Fitting a minibinder to a NEAT domain

The surface covered by the binder, on a NEAT domain-containing protein from Bacillaceae, comprised strands rich in tyrosine and histidine, a loop bearing an isoleucine, and a largely nonpolar helical patch. The structures and binding effects described here, however plausible, were computed and not measured.

Target sequence: NPGEEQEEPATTPENPSEEAGESEEETPAAPQEDIVYEDGEYEVDYTVLHGTAEEKSIADNYFTKPSKVIVKDGNITVQTEYSSLITEFTVNGENPTIISNDGTKTVAEFQLASLNSITEAQIHVEIPAINYDHWYNVRFDFNTENLPVLEEKEPLADGTYTIDYKV

Starting minibinder, 85 residues: MKKPTEKQVNRLIKLWNEAVEEGDKEPGLELIPYMLRIRKGGSVEAVLEAAEIAEREMKKLGVKDPNSKLYILFEYLKKVLKENN

Predicted complex (target, then binder):
């Protein structure tokens, strides 16, 4: 029966026999690719961090917030808008699709496997008037706290899965 | 107060870019607005503000070597302030 989202089929085993802090099934420890969000278009805030230090990059001021995020069948597409002084931008080492560039702002689109993992990126800033031509490593940290999560079962770490959800 | 000359501006921009290439690049991003103001016929105030940022960064990094590009940039920023007073 595909249509009854009795998501809570309160059917039951809401942790009836565990103890010892087992309620952290959603611990964001390692692979976050298992979090599935509802299909939709969202505005997702983010911070551009220093490439290696745990602090915000000055480059954060070059990126417009929030980003637009499109979720469709588990696929995550992100559109970011940033100053066109950033003349090249790569995400996880790959070039995004440039949606528009009006000489002041550029909008680029890329796919992510997870919004919950830090995303590594590179930016090239060129400003001919001051002979500026430098590359920066940065990291993107998306704030997914307000995204609606589908209530699916989380995969187990040992490769033992019990997934029985109808899309 | 006098505006920096074109020779002073060209030298500042060169030294700044050399400092960015040598060290932590984040201060380079921070100085962009000031260098643009200086290039566009900006005031000695933009040079002063850039000097304050360079000094802060030198202190943060513990820079003491007079051959460091950041040190050289800072010294030249101060020289421009003096010459245009």
């Amino acid at each position: 029966n595909p249509g009854e989202e009795q998501e809570e089929p309160a059917t039951t085993p809401e942790n009836p026999s565990e103890e010892a802090g087992e309620s952290e099934e959603e611990t964001p420890a390692a692979p976050q690719e298992d979090i599935v969000y509802e299909d939709g278009e969202y505005e997702v805030d983010y911070t551009v961090l220093h490439g290696t230090a745990e602090e915000k990059s000055i480059a954060d001021n070059y990126f417009t917030k929030p980003s637009k995020v499109i979720v469709k069948d588990g696929n995550i597409t992100v559109q970011t808008e940033y100053s066109s002084l950033i003349t090249e931008f790569t995400v996880n080492g790959e070039n995004p699709t440039i949606i528009s560039n009006d000489g002041t702002k550029t909008v680029a689109e890329f796919q992510l496997a997870s919004l919950n993992s830090i995303t590594e990126a590179q930016i090239h800033v060129e400003i001919p008037a001051i002979n500026y031509d430098h590359w920066y490593n940065v990291r993107f940290d998306f704030n997914t706290e307000n995204l609606p999560v589908l209530e699916e079962k989380e995969p187990l770490a040992d490769g033992t899965y019990t997934i029985d959800y109808k899309v | 107060m006098k505006k920096p000359t074109e020779k002073q501006v060209n030298r500042l921009i060169k030294l700044w870019n050399e400092a960015v290439e040598e060290g932590d690049k984040e201060p380079g991003l921070e100085l962009i607005p000031y260098m643009l103001r200086i290039r566009k016929g900006g005031s000695v105030e933009a040079v002063l503000e850039a000097a304050e940022i360079a000094e802060r960064e030198m202190k943060k990094l513990g820079v003491k070597d007079p051959n460091s590009k950041l040190y050289i940039l800072f010294e030249y920023l101060k020289k421009v302030l003096k010459e245009n007073n």

Residues below belong to the binder unless assigned to the target. Binder helices 1 and 2 formed the starting interface. Each step modified the running best, and its substitutions were kept only if predicted affinity rose.

Step 1 was p.Ile13Val + p.Lys25Leu + p.Leu29Gln. In helix 1, Ile13 touched target Ile130. In helix 2, Lys25 hydrogen-bonded to target Trp135 and Tyr136, and Leu29 lay against target Ile58, Ala59 and Tyr136. Predicted affinity was lower. Val13 kept its contact, but Leu25 lacked the hydrogen bonds, Gln29 lost target Ala59, and Glu21 lost its bond to target His134. A polar amide probably suited the nonpolar patch poorly, although its effect was not isolated.

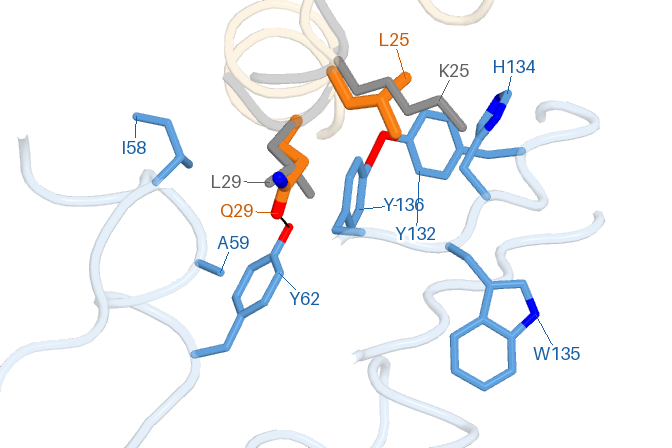
Substitutions p.Leu29Gln and p.Lys25Leu near target Ile58, Ala59, Trp135 and Tyr136, with old side chains gray, new ones orange and target residues blue. In every panel, a dashed line is a polar contact in that particular model; the text follows the consensus of the predictions, so the two can differ.

Step 2, p.Lys25Ala + p.Leu29Ile, changed the same neighbors of target Tyr136. The predicted effect was negative. The hydrogen bonds from positions 21 and 25 disappeared again, and Ile29 exchanged target Ala59 for Tyr62. Alanine cannot replace lysine's amino group, and isoleucine, branched near the backbone, may have fitted less well than leucine.

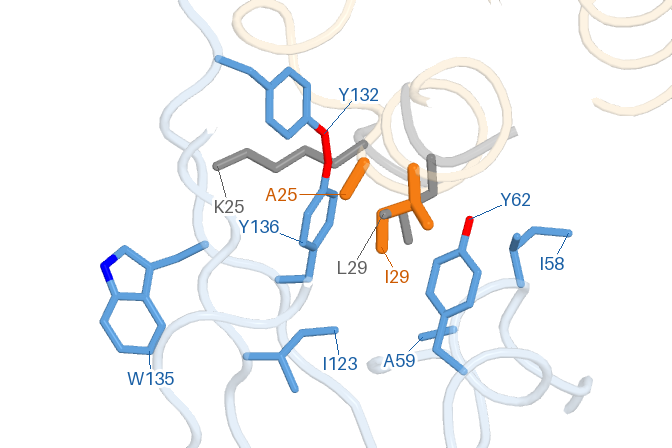
Substitutions p.Leu29Ile and p.Lys25Ala near target Ile58, Ala59, Tyr62 and Tyr136.

Step 3 was p.Glu18Lys + p.Met35Phe. Glu18 in helix 1 had no stable target partner, while Met35 in helix 2 touched target Ile130. Predicted affinity was higher, and this became the running best. Lys18 remained free of the target, Phe35 met the same isoleucine, and the Glu21 hydrogen bond proved dispensable. The rigid ring may have packed better, but the charge reversal could also have contributed.

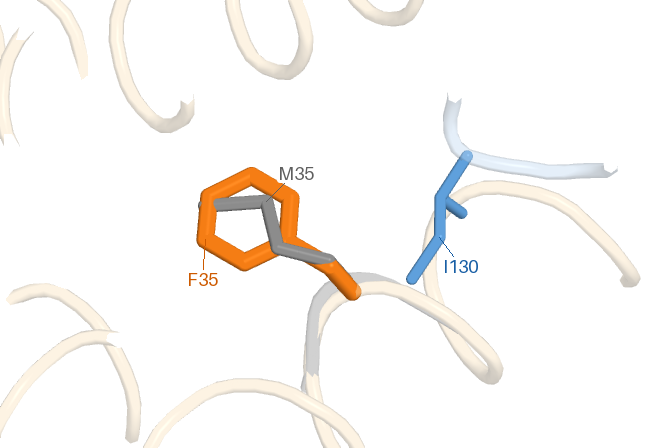
Substitution p.Met35Phe beside target Ile130.

Step 4 combined p.Asp24Asn + p.Phe35Leu + p.Arg39Ala. In the running best, loop residue Asp24 hydrogen-bonded to target His50. Phe35 and Arg39 rested on target Ile130, with the arginine also bonding to the backbone of target Ala129. The predicted effect was strongly negative. The binder could not be placed reliably, so its new contacts were unknown. Shortening both side chains at the target loop may have removed too much support.

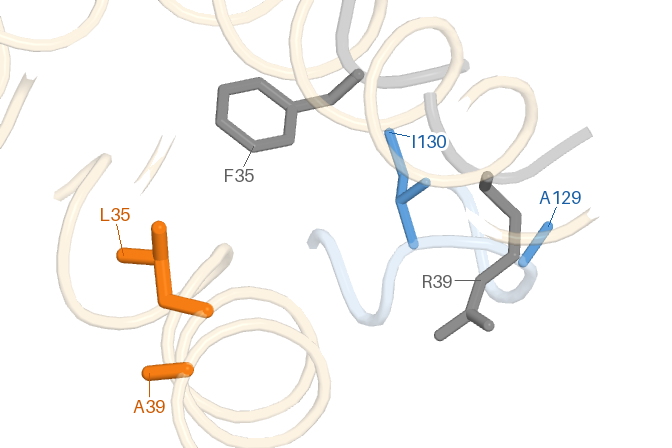
Substitutions p.Arg39Ala and p.Phe35Leu near target Ala129 and Ile130, with the variant superimposed on the earlier pose.

Step 5, p.Asp24Tyr + p.Gly28Phe, replaced that aspartate and a helix 2 glycine that grazed target Tyr132 and Tyr136. Predicted affinity was much lower. Neither new ring found firm contact, and the interface rearranged, losing bonds to target His50, His134 and Trp135 and a salt bridge from Lys60 to target Glu55. There was probably little room for a ring at position 28.

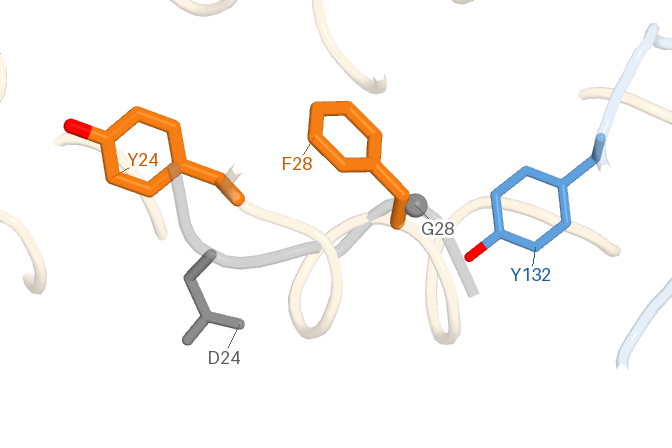
Substitutions p.Asp24Tyr and p.Gly28Phe with target Tyr132, the old binder superimposed on the new pose.

Step 6 was p.Trp16Phe + p.Lys25Gln + p.Phe35Met. Trp16 in helix 1 spanned target Ile130 and Tyr132, Lys25 engaged target Trp135 and Tyr136, and Phe35 touched target Ile130. The result was lower predicted affinity. Met35 kept its contact, but Phe16 reached only target Tyr132, Gln25 disengaged, and Asp24 lost its hydrogen bond. Any of these losses might have mattered.

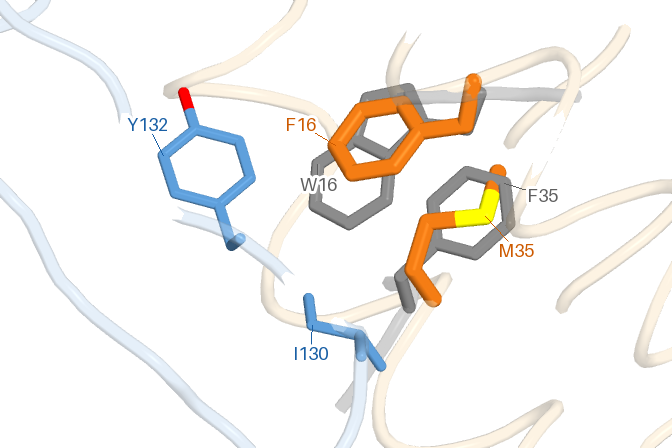
Substitutions p.Trp16Phe and p.Phe35Met beside target Ile130 and Tyr132.

Step 7, p.Leu29Tyr + p.Phe35His, altered the leucine on the target's helical patch and the phenylalanine on its loop. Predicted affinity fell sharply. No dependable binding arrangement emerged, leaving no contacts to interpret, though greater polarity at both nonpolar sites was a plausible cause.

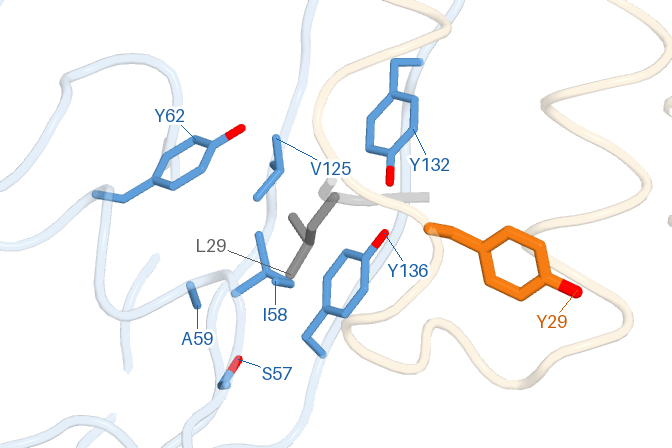
Substitution p.Leu29Tyr near target Ile58, Ala59, Tyr62 and Tyr136, with the variant superimposed on the earlier pose.

Step 8 introduced p.Asn17Asp + p.Glu21Tyr + p.Leu29Phe. Asn17 in helix 1 hydrogen-bonded to the target's Ile130 backbone and His134, Glu21 brushed that histidine, and Leu29 occupied the helical patch. The predicted effect was large and negative. Tyr21 leaned on the histidine and Phe29 reached further, to target Tyr62, Ile123 and Val125, but Asp17 lost the backbone bond. Unlike asparagine, a charged aspartate side chain cannot donate a hydrogen bond, which may have outweighed the added packing.

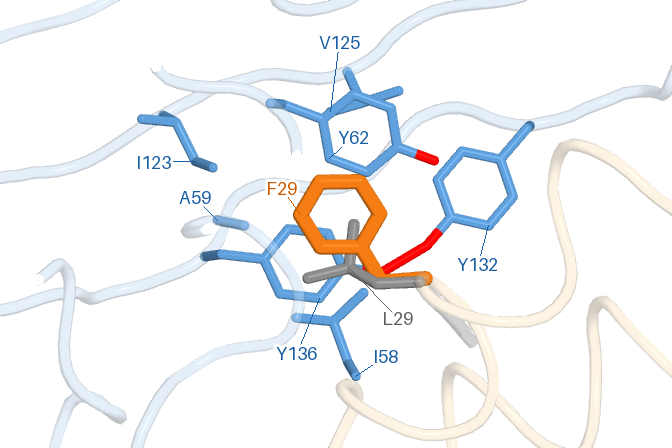
Substitution p.Leu29Phe among target Ile58, Tyr62, Ile123, Val125 and Tyr136.

Step 9 was p.Glu26Leu + p.Arg39Lys, both in helix 2. Glu26 hydrogen-bonded to the target's Ser57 and Ile58 backbone, and Arg39 to its Ala129 backbone. Predicted affinity was lower. Leu26 made no lasting contact, Lys39 kept only its packing on target Ile130, and Asp24 and Phe35 lost their partners. Leucine's inability to replace a hydrogen-bonding carboxylate and lysine's shorter reach were both likely costs.

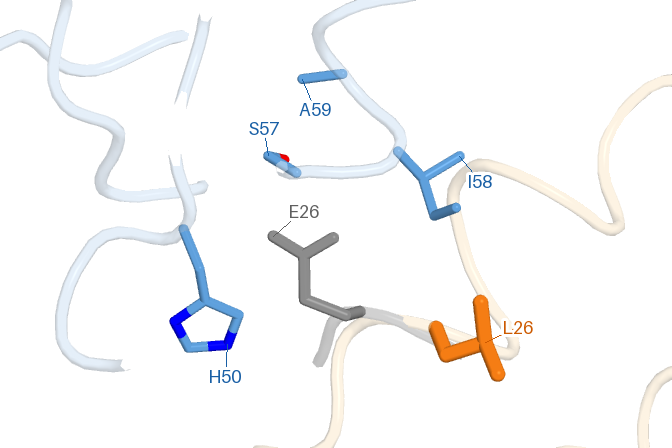
Substitution p.Glu26Leu near target His50, Ser57, Ile58 and Ala59.

In step 10, p.Val20Asp + p.Leu36Ile, the helix 1 valine had rested on target Tyr132 and His134, and the helix 2 leucine on target Ile130. Much lower predicted affinity followed. Asp20 formed hydrogen bonds to target Tyr132, His134 and Tyr136, yet positions 35, 36 and 39 all loosened their hold on the target loop. The new bonds may not have repaid the cost of stripping water from a charge.

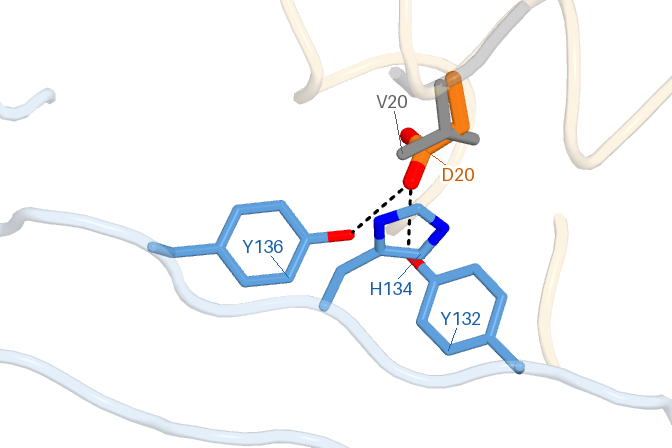
Substitution p.Val20Asp among target Tyr132, His134 and Tyr136.

Step 11, p.Pro4Ala + p.Asp65Asn, changed loop residues that had no persistent contact with the target. The predicted effect was positive, and both were carried forward. Neither new residue engaged the target. Leu29 gained target Tyr62, while the Asp24 hydrogen bond and Lys60 salt bridge disappeared. These contacts did not clearly explain the gain.

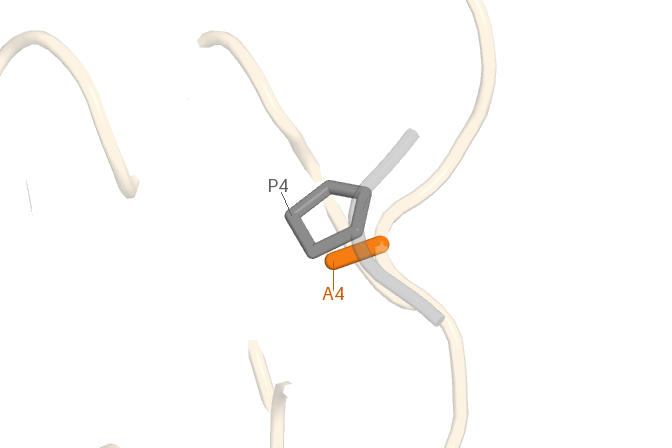
Substitution p.Pro4Ala, with no target residue near enough to be drawn.

Step 12 was p.Trp16Phe + p.Tyr76Glu. Trp16 bridged target Ile130 and Tyr132, whereas Tyr76 in helix 4 lay outside the interface. Predicted affinity was lower. Phe16 lost the isoleucine, Glu76 found no partner, and Asn17 traded packing on target Tyr132 for a bond to the backbone of target Asn131. Either the smaller ring or a disturbance of the binder's own fold could have been responsible.

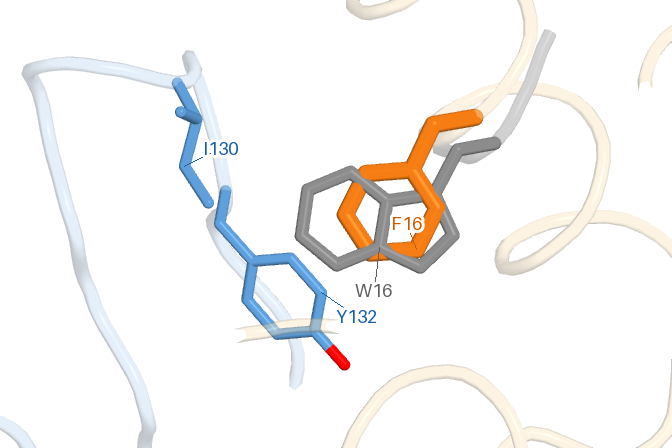
Substitution p.Trp16Phe beside target Ile130 and Tyr132.

Step 13, p.Val20Leu + p.Arg39Gln, revisited the valine on target Tyr132 and His134 and the arginine bonded to target Ala129. The predicted effect was strongly negative. Leu20 and Asn17 both lost target Tyr132, and Gln39 touched the loop without a hydrogen bond. This suggested that valine's compact shape, arginine's long donor side chain, or both were important.

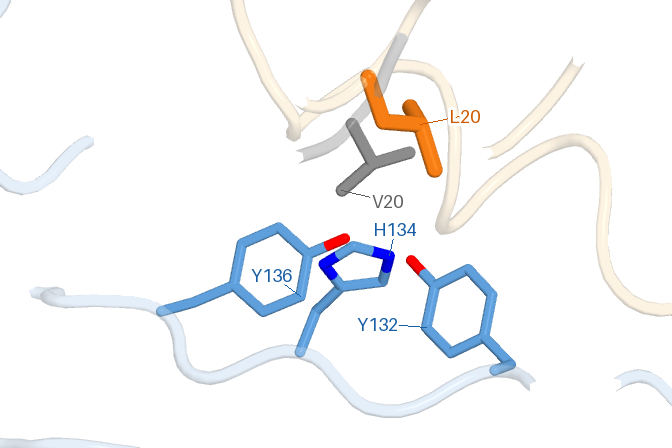
Substitution p.Val20Leu near target Tyr132, His134 and Tyr136.

Step 14 combined p.Trp16Phe + p.Glu21Lys + p.Glu57Trp. Trp16 still spanned target Ile130 and Tyr132, Glu21 skimmed target His134, and Glu57 in helix 3 had no regular partner. Predicted affinity was higher, giving a new running best. Trp57 settled against target Ile58 and the Lys60 salt bridge returned, although Lys25 lost its bond to target Trp135. Lys21 remained peripheral, and Phe16 touched only target Tyr132. Because p.Trp16Phe had twice accompanied a decline, the new nonpolar contact from helix 3 was an attractive explanation, but no variant isolated it.

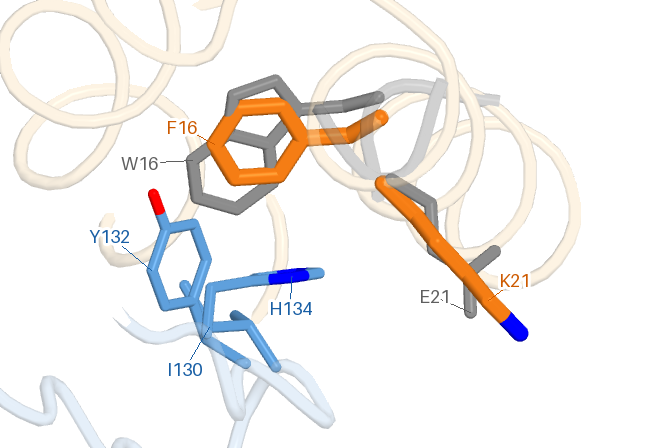
Substitutions p.Trp16Phe and p.Glu21Lys near target Ile130, Tyr132 and His134.

Step 15 was p.Val20Phe + p.Lys25Glu + p.Lys60Met. Val20 lay on target Tyr132 and His134, Lys25 on target Tyr136, and Lys60 in helix 3 paired with target Glu55. Predicted affinity dropped steeply. Phe20 lost valine's packing, Glu25 lost a backbone hydrogen bond, Asn17 no longer bonded to target His134, and neutral Met60 could not form the salt bridge. Crowding and the loss of positive charge may both have contributed.

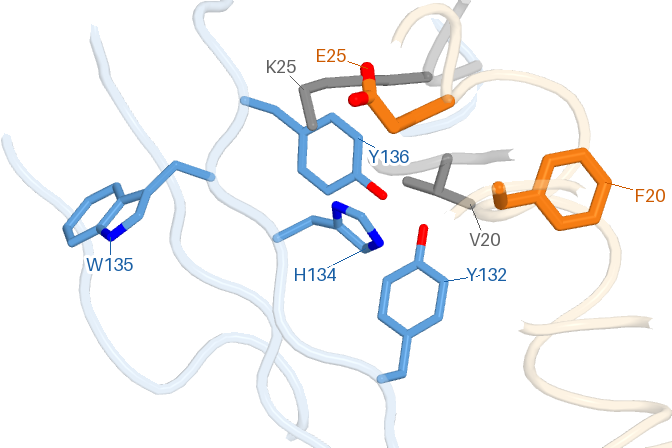
Substitutions p.Lys25Glu and p.Val20Phe near target Tyr132, His134, Trp135 and Tyr136.

Step 16, p.Gly28His + p.Leu29Ile, replaced the glycine beside target Tyr132 and the leucine on target Ile58, Ala59, Tyr62 and Tyr136. The predicted effect was strongly negative. His28 made only glancing contact, Ile29 lost target Ala59 and Tyr62, and hydrogen bonds to target His134 and Tyr136 vanished. As in step 5, a ring at position 28 may have wedged the surfaces apart.

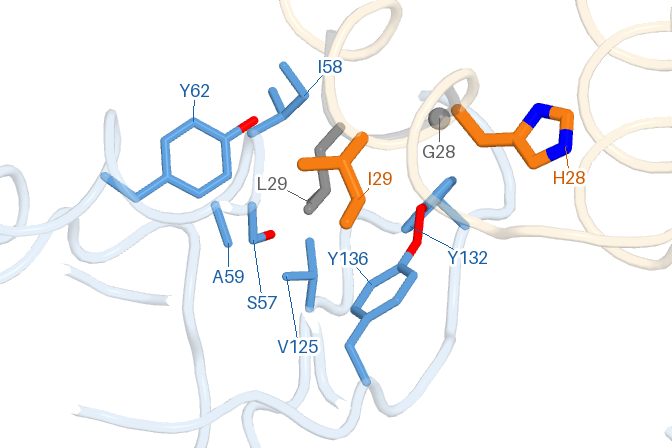
Substitutions p.Leu29Ile and p.Gly28His near target Ile58, Ala59, Tyr62, Tyr132 and Tyr136.

The best design overall came from step 14 and carried p.Pro4Ala + p.Trp16Phe + p.Glu18Lys + p.Glu21Lys + p.Met35Phe + p.Glu57Trp + p.Asp65Asn. Its interface was modelled with confidence, and its predicted affinity was much higher than that of the starting design.

Final sequence: MKKATEKQVNRLIKLFNKAVKEGDKEPGLELIPYFLRIRKGGSVEAVLEAAEIAERWMKKLGVKNPNSKLYILFEYLKKVLKENN

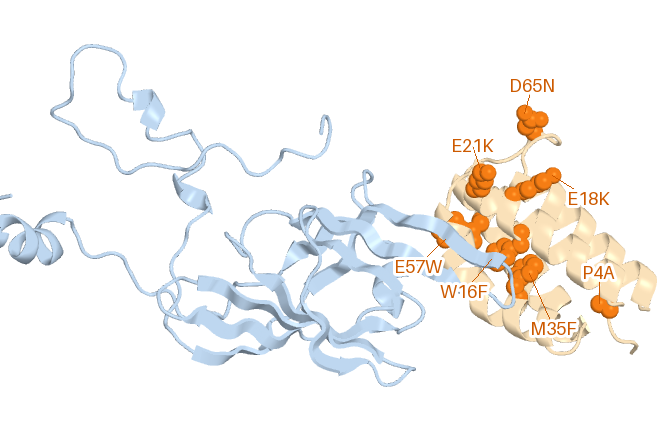
The final complex, with the target pale blue, the binder pale orange and side chains that differ from the start as orange spheres.

Against this target, the predictions favored closely fitted nonpolar side chains: leucine at 29 on the helical patch, compact valine at 20 and an aromatic ring at 16 against target Tyr132, and Ile13, Ile32 and Leu36 around target Ile127 and Ile130. Trp57 and Phe35 both arrived in favorable combinations, although only Trp57 held a steady contact in the final complex. The favored polar partners were Asn17 for target Ile130 and His134, Glu26 for target Ser57 and Ile58, Lys25 at target Tyr136, Arg39 at the target loop, and Lys60 opposite target Glu55.

The predictions disfavored designs with rings in place of Gly28, charge or extra bulk at 20, polar, aromatic or beta-branched residues at 29, aspartate at 17, leucine at 26, or shorter side chains at 25 and 39. Since substitutions came in groups, each preference remained an inference. Extra contacts alone did not ensure higher predicted affinity, and the favored designs all kept Asn17, Val20, Glu26, Gly28 and Leu29 while changing residues around them.